# Side-chain replacements in a minibinder against glutaredoxin

The starting design is a helical minibinder of 79 residues, and it has no reliably placed position on its target, the small redox protein glutaredoxin. All structures and binding outcomes described here are computed rather than measured.

Target sequence: MSTTIEKIQRQIAENPILLYMKGSPKLPSCGFSAQAVQALAACGERFAYVDILQNPDIRAELPKYANWPTFPQLWVDGELVGGCDIVIDNVSAVANCSS

Starting binder: SLIVRAFYRFREKLKERIIRILERIARRIVRRVLGSKLSKKEFEKIEEIIVYGFLDEVDDILDIIFDKEVEKLKEKLAQ

Co-folded model of the target and the binder:
Amino acid sequence: MSTTIEKIQRQIAENPILLYMKGSPKLPSCGFSAQAVQALAACGERFAYVDILQNPDIRAELPKYANWPTFPQLWVDGELVGGCDIVIDNVSAVANCSS
Amino acid sequence: SLIVRAFYRFREKLKERIIRILERIARRIVRRVLGSKLSKKEFEKIEEIIVYGFLDEVDDILDIIFDKEVEKLKEKLAQ
């Protein structure tokens, strides 16, 4: 098991809502990542993030680990929920999911 | 709006399909060029480095292209 995979497993285990994105929430590097951040902010939930542009080891390994080739990736309670399109679709459902 | 949501969903699906197709093609090319020159263990390691390095660049390029198309769409909707 590579140290990068161990890092990914720790990140998703330690963070109930985790967004792997290009850039940061304050300065997203692409429109897909910006839309994911806006959707999460509309829900009002706190989330952790990883900027894969600053973490090339994670960028290389996560698509294989997740069997999902694109960013952003939203992980909730250790499960991949989706990419940009699923996060956008879940804004309406998540707006009613204040827990 | 529904038009913007449909545009993002279409773009996401298109980006995924392009990347999966290019991954398959890249792996075939790397195997053809290097498959007989390396041990199995060496080949698997080098293949992953080459293929995912290439796909990272494709992913970035596609984001730039799609961001430009979203800007064009937003300009049309603002008119």

Each round makes one or more replacements in the current lead, the best binder so far, and compares the variant with it.

## Round 1: E16R/E48K

Binder E16 lies in the first helix and E48 in the second; without a settled pose, neither has assignable contacts. The E16R/E48K variant is predicted to bind more tightly than the starting design and becomes the current lead.

A defined complex now emerges. R16 rests against target W68 and forms a salt bridge with target D85, while K48 only grazes target K64. Offering an aspartate a positive partner in place of a negative one probably helps, although the replacements are not tested separately.

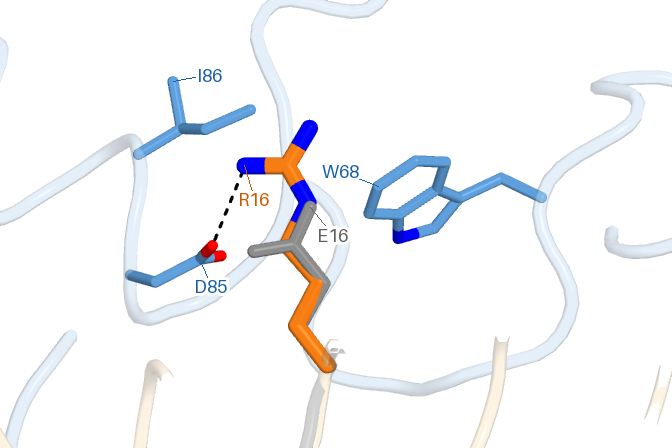
E16R in overlay near target W68, D85 and I86, with the old side chain gray, the new one orange and target residues blue. The close-ups each come from a single predicted structure, whose polar contacts are dashed; the discussion ignores those that don't recur across predictions.

## Round 2: K15Y

In the binder's first helix, K15 lies against target F32 and T70. Variant K15Y behaves in the prediction as a severely compromised binder. It has no dependable pose, which suggests that a rigid aromatic ring fits poorly where the slender, flexible lysine lay.

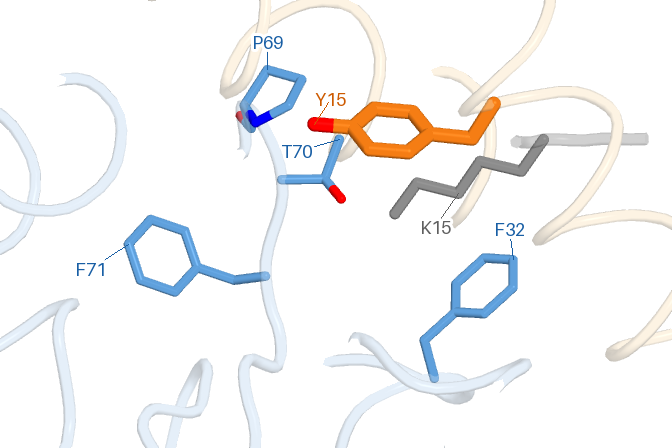
K15Y in overlay beside target F32, P69, T70 and F71.

## Round 3: R9N/D59Q

Binder R9, in the first helix, forms a salt bridge with target D89, and binder D59, in the second, pairs with target K22. In this model, R9N/D59Q appears to leave the design far worse at binding. No clear docking position remains. Neutral amides can form hydrogen bonds but cannot replace the attraction between opposite charges, so either replacement could be responsible.

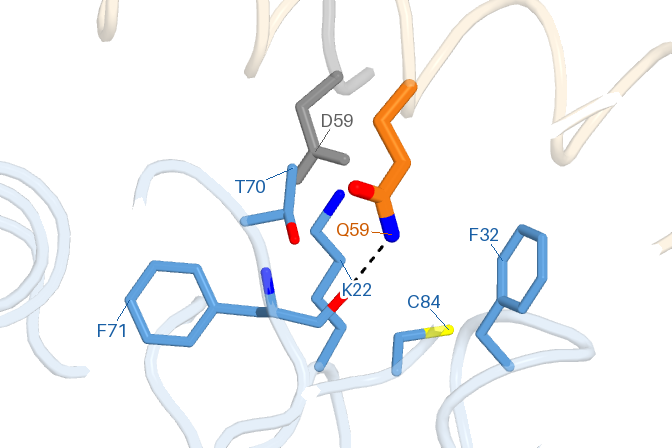
D59Q with target K22, F32, T70, F71 and C84.

## Round 4: Y8Q

Y8, on the binder's first helix, leans on target Q35. Y8Q appears to impair predicted binding sharply, and the binder can no longer be placed with certainty. Glutamine keeps a polar tip but lacks the broad ring, so packing surface is probably what it misses.

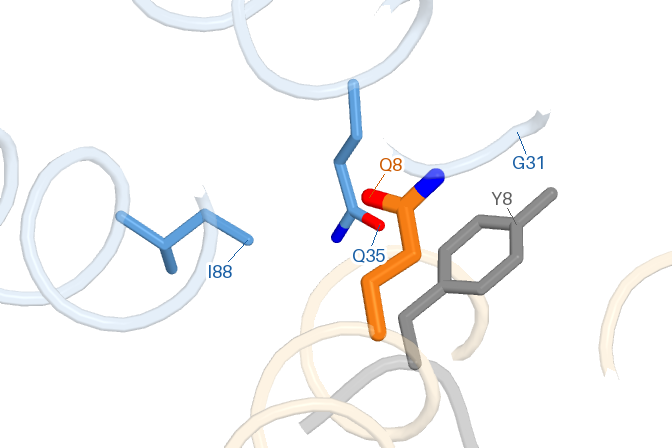
Y8Q in overlay near target G31, Q35 and I88.

## Round 5: R9Y/D63M

Binder R9 pairs with target D89. D63, in the binder's second helix, bridges to target K22 and touches target C30 and F32. The binder carrying R9Y/D63M is predicted to fall far short of the current lead, and its pose is unresolved. Larger, uncharged side chains seem a poor exchange for these ion pairs, though the cost cannot be divided between the positions.

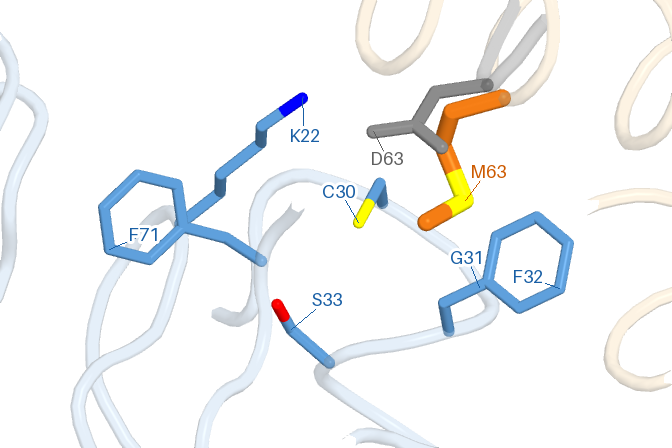
D63M in overlay with target K22, C30, G31, F32, S33 and F71.

## Round 6: L55P

L55 sits in the binder's second helix and has no persistent target contact at this stage. The computed affinity of the L55P variant comes out far behind that of the current lead, with no settled complex. Lost contacts do not explain this. Proline lacks a backbone amide hydrogen and may distort the helix.

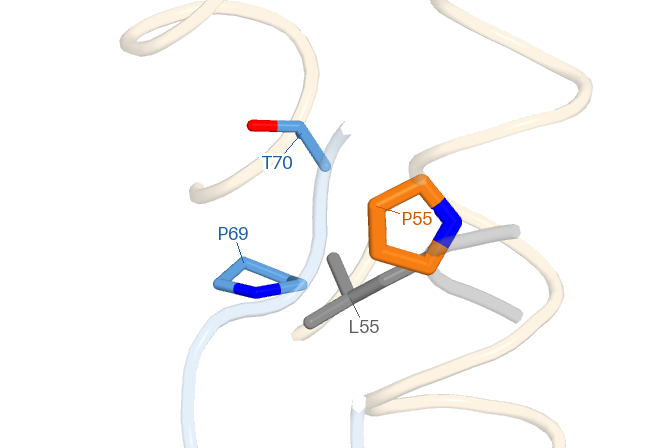
L55P near target P69 and T70.

## Round 7: Y8G/D59R

Binder Y8 contacts target Q35, and binder D59 pairs with target K22. The Y8G/D59R variant is expected to bind far less tightly than the current lead, and it finds no reliable pose. Glycine removes the ring and tends to loosen helices, while arginine brings a positive charge toward a lysine. Either could account for the loss.

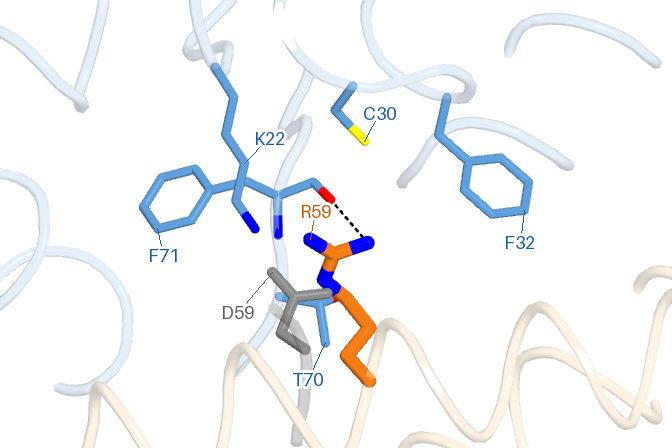
D59R with target K22, C30, F32, T70 and F71.

## Round 8: L55Q

Binder L55, without a consistent target partner, is now exchanged for a polar residue of similar size. Variant L55Q is modelled as a much poorer binder, again without a defined pose. Glutamine is comfortable in helices, so backbone distortion is unlikely to explain both results here. The hydrophobic leucine may support the binder's fold or its fit to the target.

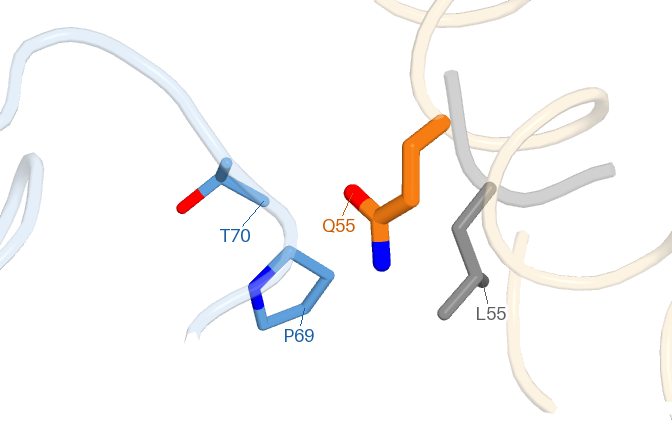
L55Q beside target P69 and T70.

## Round 9: D60Y

D60, in the binder's second helix, forms salt bridges with target K22 and R59. In this model, D60Y leaves the design much worse at binding, and its placement becomes uncertain. A compact carboxylate presumably suits this positive patch far better than a bulky, neutral ring.

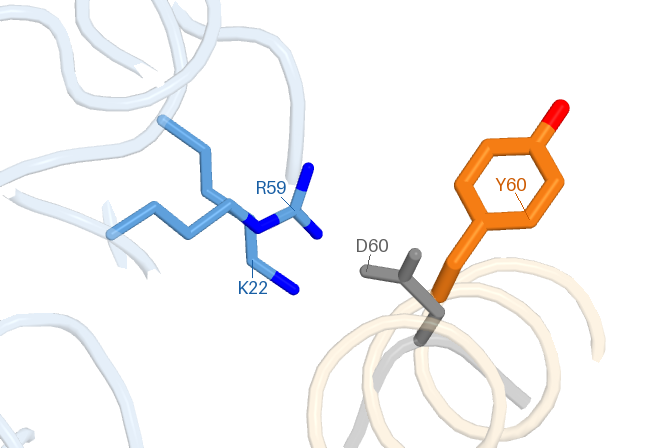
D60Y with target K22 and R59.

## Round 10: R11L

R11, in the binder's first helix, only brushes target F32. R11L appears to improve predicted binding greatly, and it joins E16R/E48K in the current lead.

L11 packs against target F32, and binder K13 gains a salt bridge to target D89. Leucine probably gives the phenyl ring a better nonpolar partner than arginine, whose charge is costly to bury.

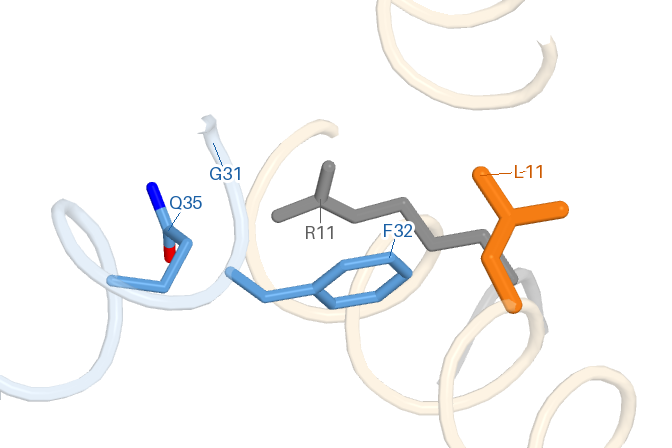
R11L with target G31, F32 and Q35.

## Round 11: D67L

From the binder's second helix, D67 makes a hydrogen bond to the backbone of target G31. The binder carrying D67L badly underperforms the current lead in computed binding.

L67 makes no lasting contact. Binder K13 loses its bridge to target D89, although binder E12 gains a hydrogen bond to the backbone of target C84. The likely problem is that leucine's side chain cannot bond to the backbone group that aspartate reached.

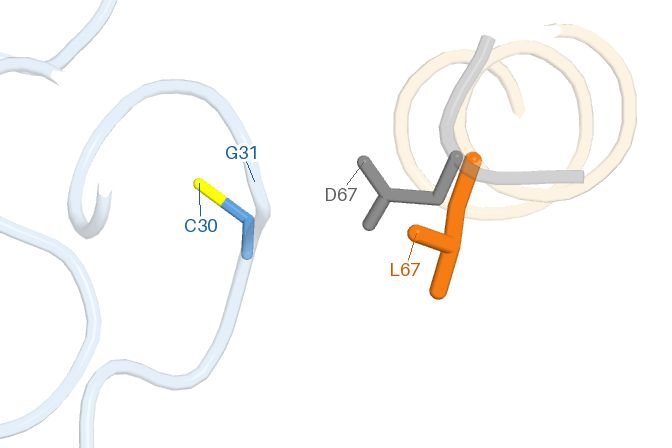
D67L near target C30 and G31.

## Round 12: Y8I

In the current lead, Y8 spreads across target G31, F32 and Q35. The predicted affinity of the Y8I variant comes out behind.

I8 still touches target F32 and Q35 but misses G31. Binder K13 loses its bridge to target D89, and binder D59 its hydrogen bond to the backbone of target F71. Hydrophobicity alone seems insufficient without tyrosine's reach and flat shape.

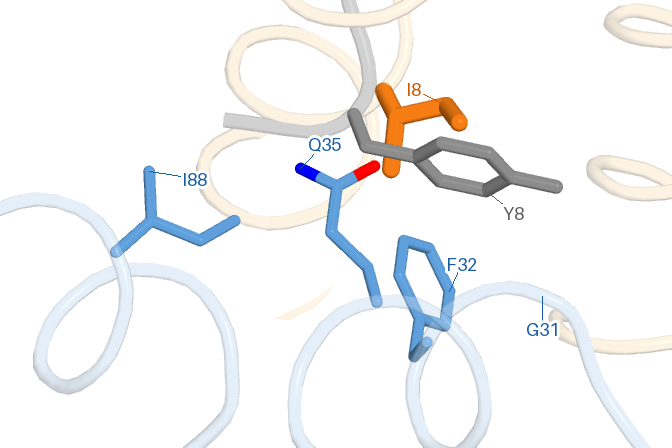
Y8I with target G31, F32, Q35 and I88.

## Round 13: Y8M/E12H

Binder Y8 covers target G31, F32 and Q35. One helical turn along, E12 touches target F32, C84 and D85, placing its negative charge near that of D85. The Y8M/E12H variant is predicted to bind far less tightly than the current lead.

H12 keeps the same neighbors without the like-charge pairing, but M8 loses target F32, and binder K13 separates from target D89. Loss of the ring fits the earlier results at position 8, though histidine's bulk may also contribute.

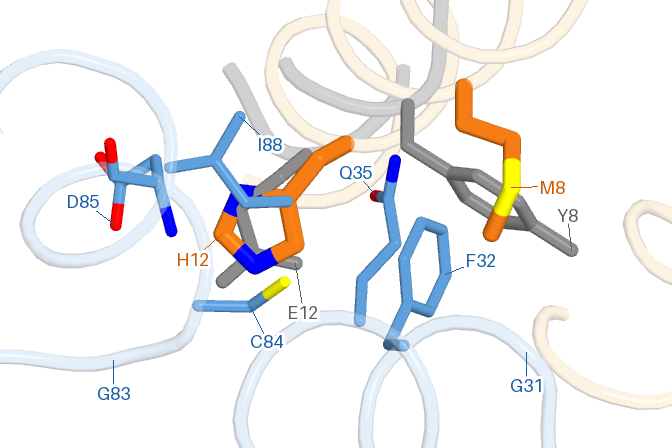
Y8M/E12H with target G31, F32, Q35, G83, C84, D85 and I88.

## Round 14: E12A

This replacement changes only binder E12, which lies against target F32, C84 and the similarly charged D85. Variant E12A behaves in the prediction as an improved binder and becomes the current lead.

A12 retains those packing partners. The gain plausibly comes from relieving repulsion with a small, helix-favoring residue. Histidine also removes the negative charge, but its size or the accompanying Y8M may mask any benefit.

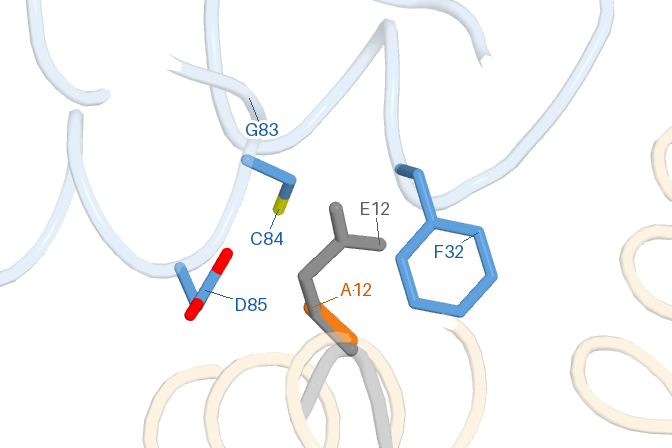
E12A with target F32, G83, C84 and D85.

## Round 15: I46V/D56I

In the binder's second helix, I46 has no regular target contact, while D56 forms a salt bridge with target R59. In this model, I46V/D56I leaves binding about the same, and the current lead is kept.

I56 packs against target R59, A60 and P63. Binder E57 now bridges to target R59, while binder K48 hydrogen-bonds to target N67 and binder Y52 rests against it. These contacts may offset the lost ion pair.

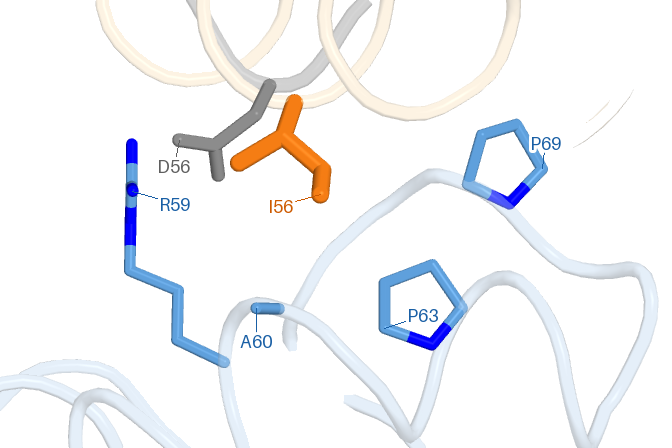
D56I with target R59, A60, P63 and P69.

## Round 16: K13V

K13, in the binder's first helix, lies against target D85 and forms salt bridges with it and with target D89. K13V appears to have little effect on predicted binding and is not carried forward.

V13 keeps only the packing against target D85. The lysine's charge therefore seems dispensable, and its lost bridge in rounds 11 to 13 is unlikely to explain those results.

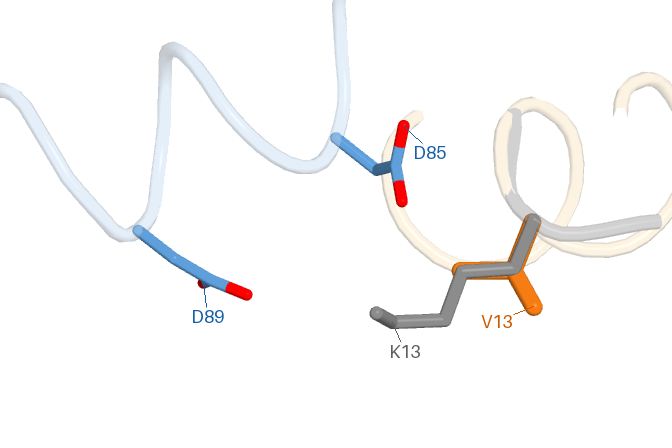
K13V beside target D85 and D89.

## The final design: R11L/E12A/E16R/E48K

The best design is the round 14 variant, which has a confidently modelled interface and is predicted to bind far better than the start.

Final binder: SLIVRAFYRFLAKLKRRIIRILERIARRIVRRVLGSKLSKKEFEKIEKIIVYGFLDEVDDILDIIFDKEVEKLKEKLAQ

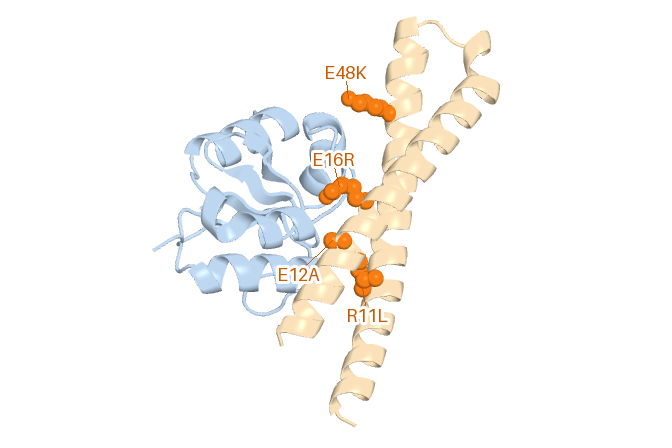
The whole complex, with the target pale blue, the binder pale orange and the R11L/E12A/E16R/E48K side chains as orange spheres.

## What glutaredoxin wants from a binder

The predictions favor close packing around target F32, with tyrosine at binder position 8, a nonpolar leucine at 11, a small neutral residue at 12 and a flexible lysine at 15. They also favor leucine at 55, which touches target P69 in the final complex. Binder R5, I19, Y52 and F66 add packing but are not varied.

Around this patch, the favored charges complement the target. Binder R9 and R16 meet target D89 and D85, respectively, while binder D59, D60 and D63 gather around target K22, and binder D67 bonds to the backbone of target G31. Of these, only D60 and D67 are tested alone. Binder K48 contacts target K64, though its own contribution is unknown, and binder positions 13, 46 and 56 appear tolerant of the replacements tried.

The predictions argue against removing the ring at binder position 8, adding one at 15, placing proline or glutamine at 55, setting an acid beside target D85, or giving up the aspartates that face target K22 and G31.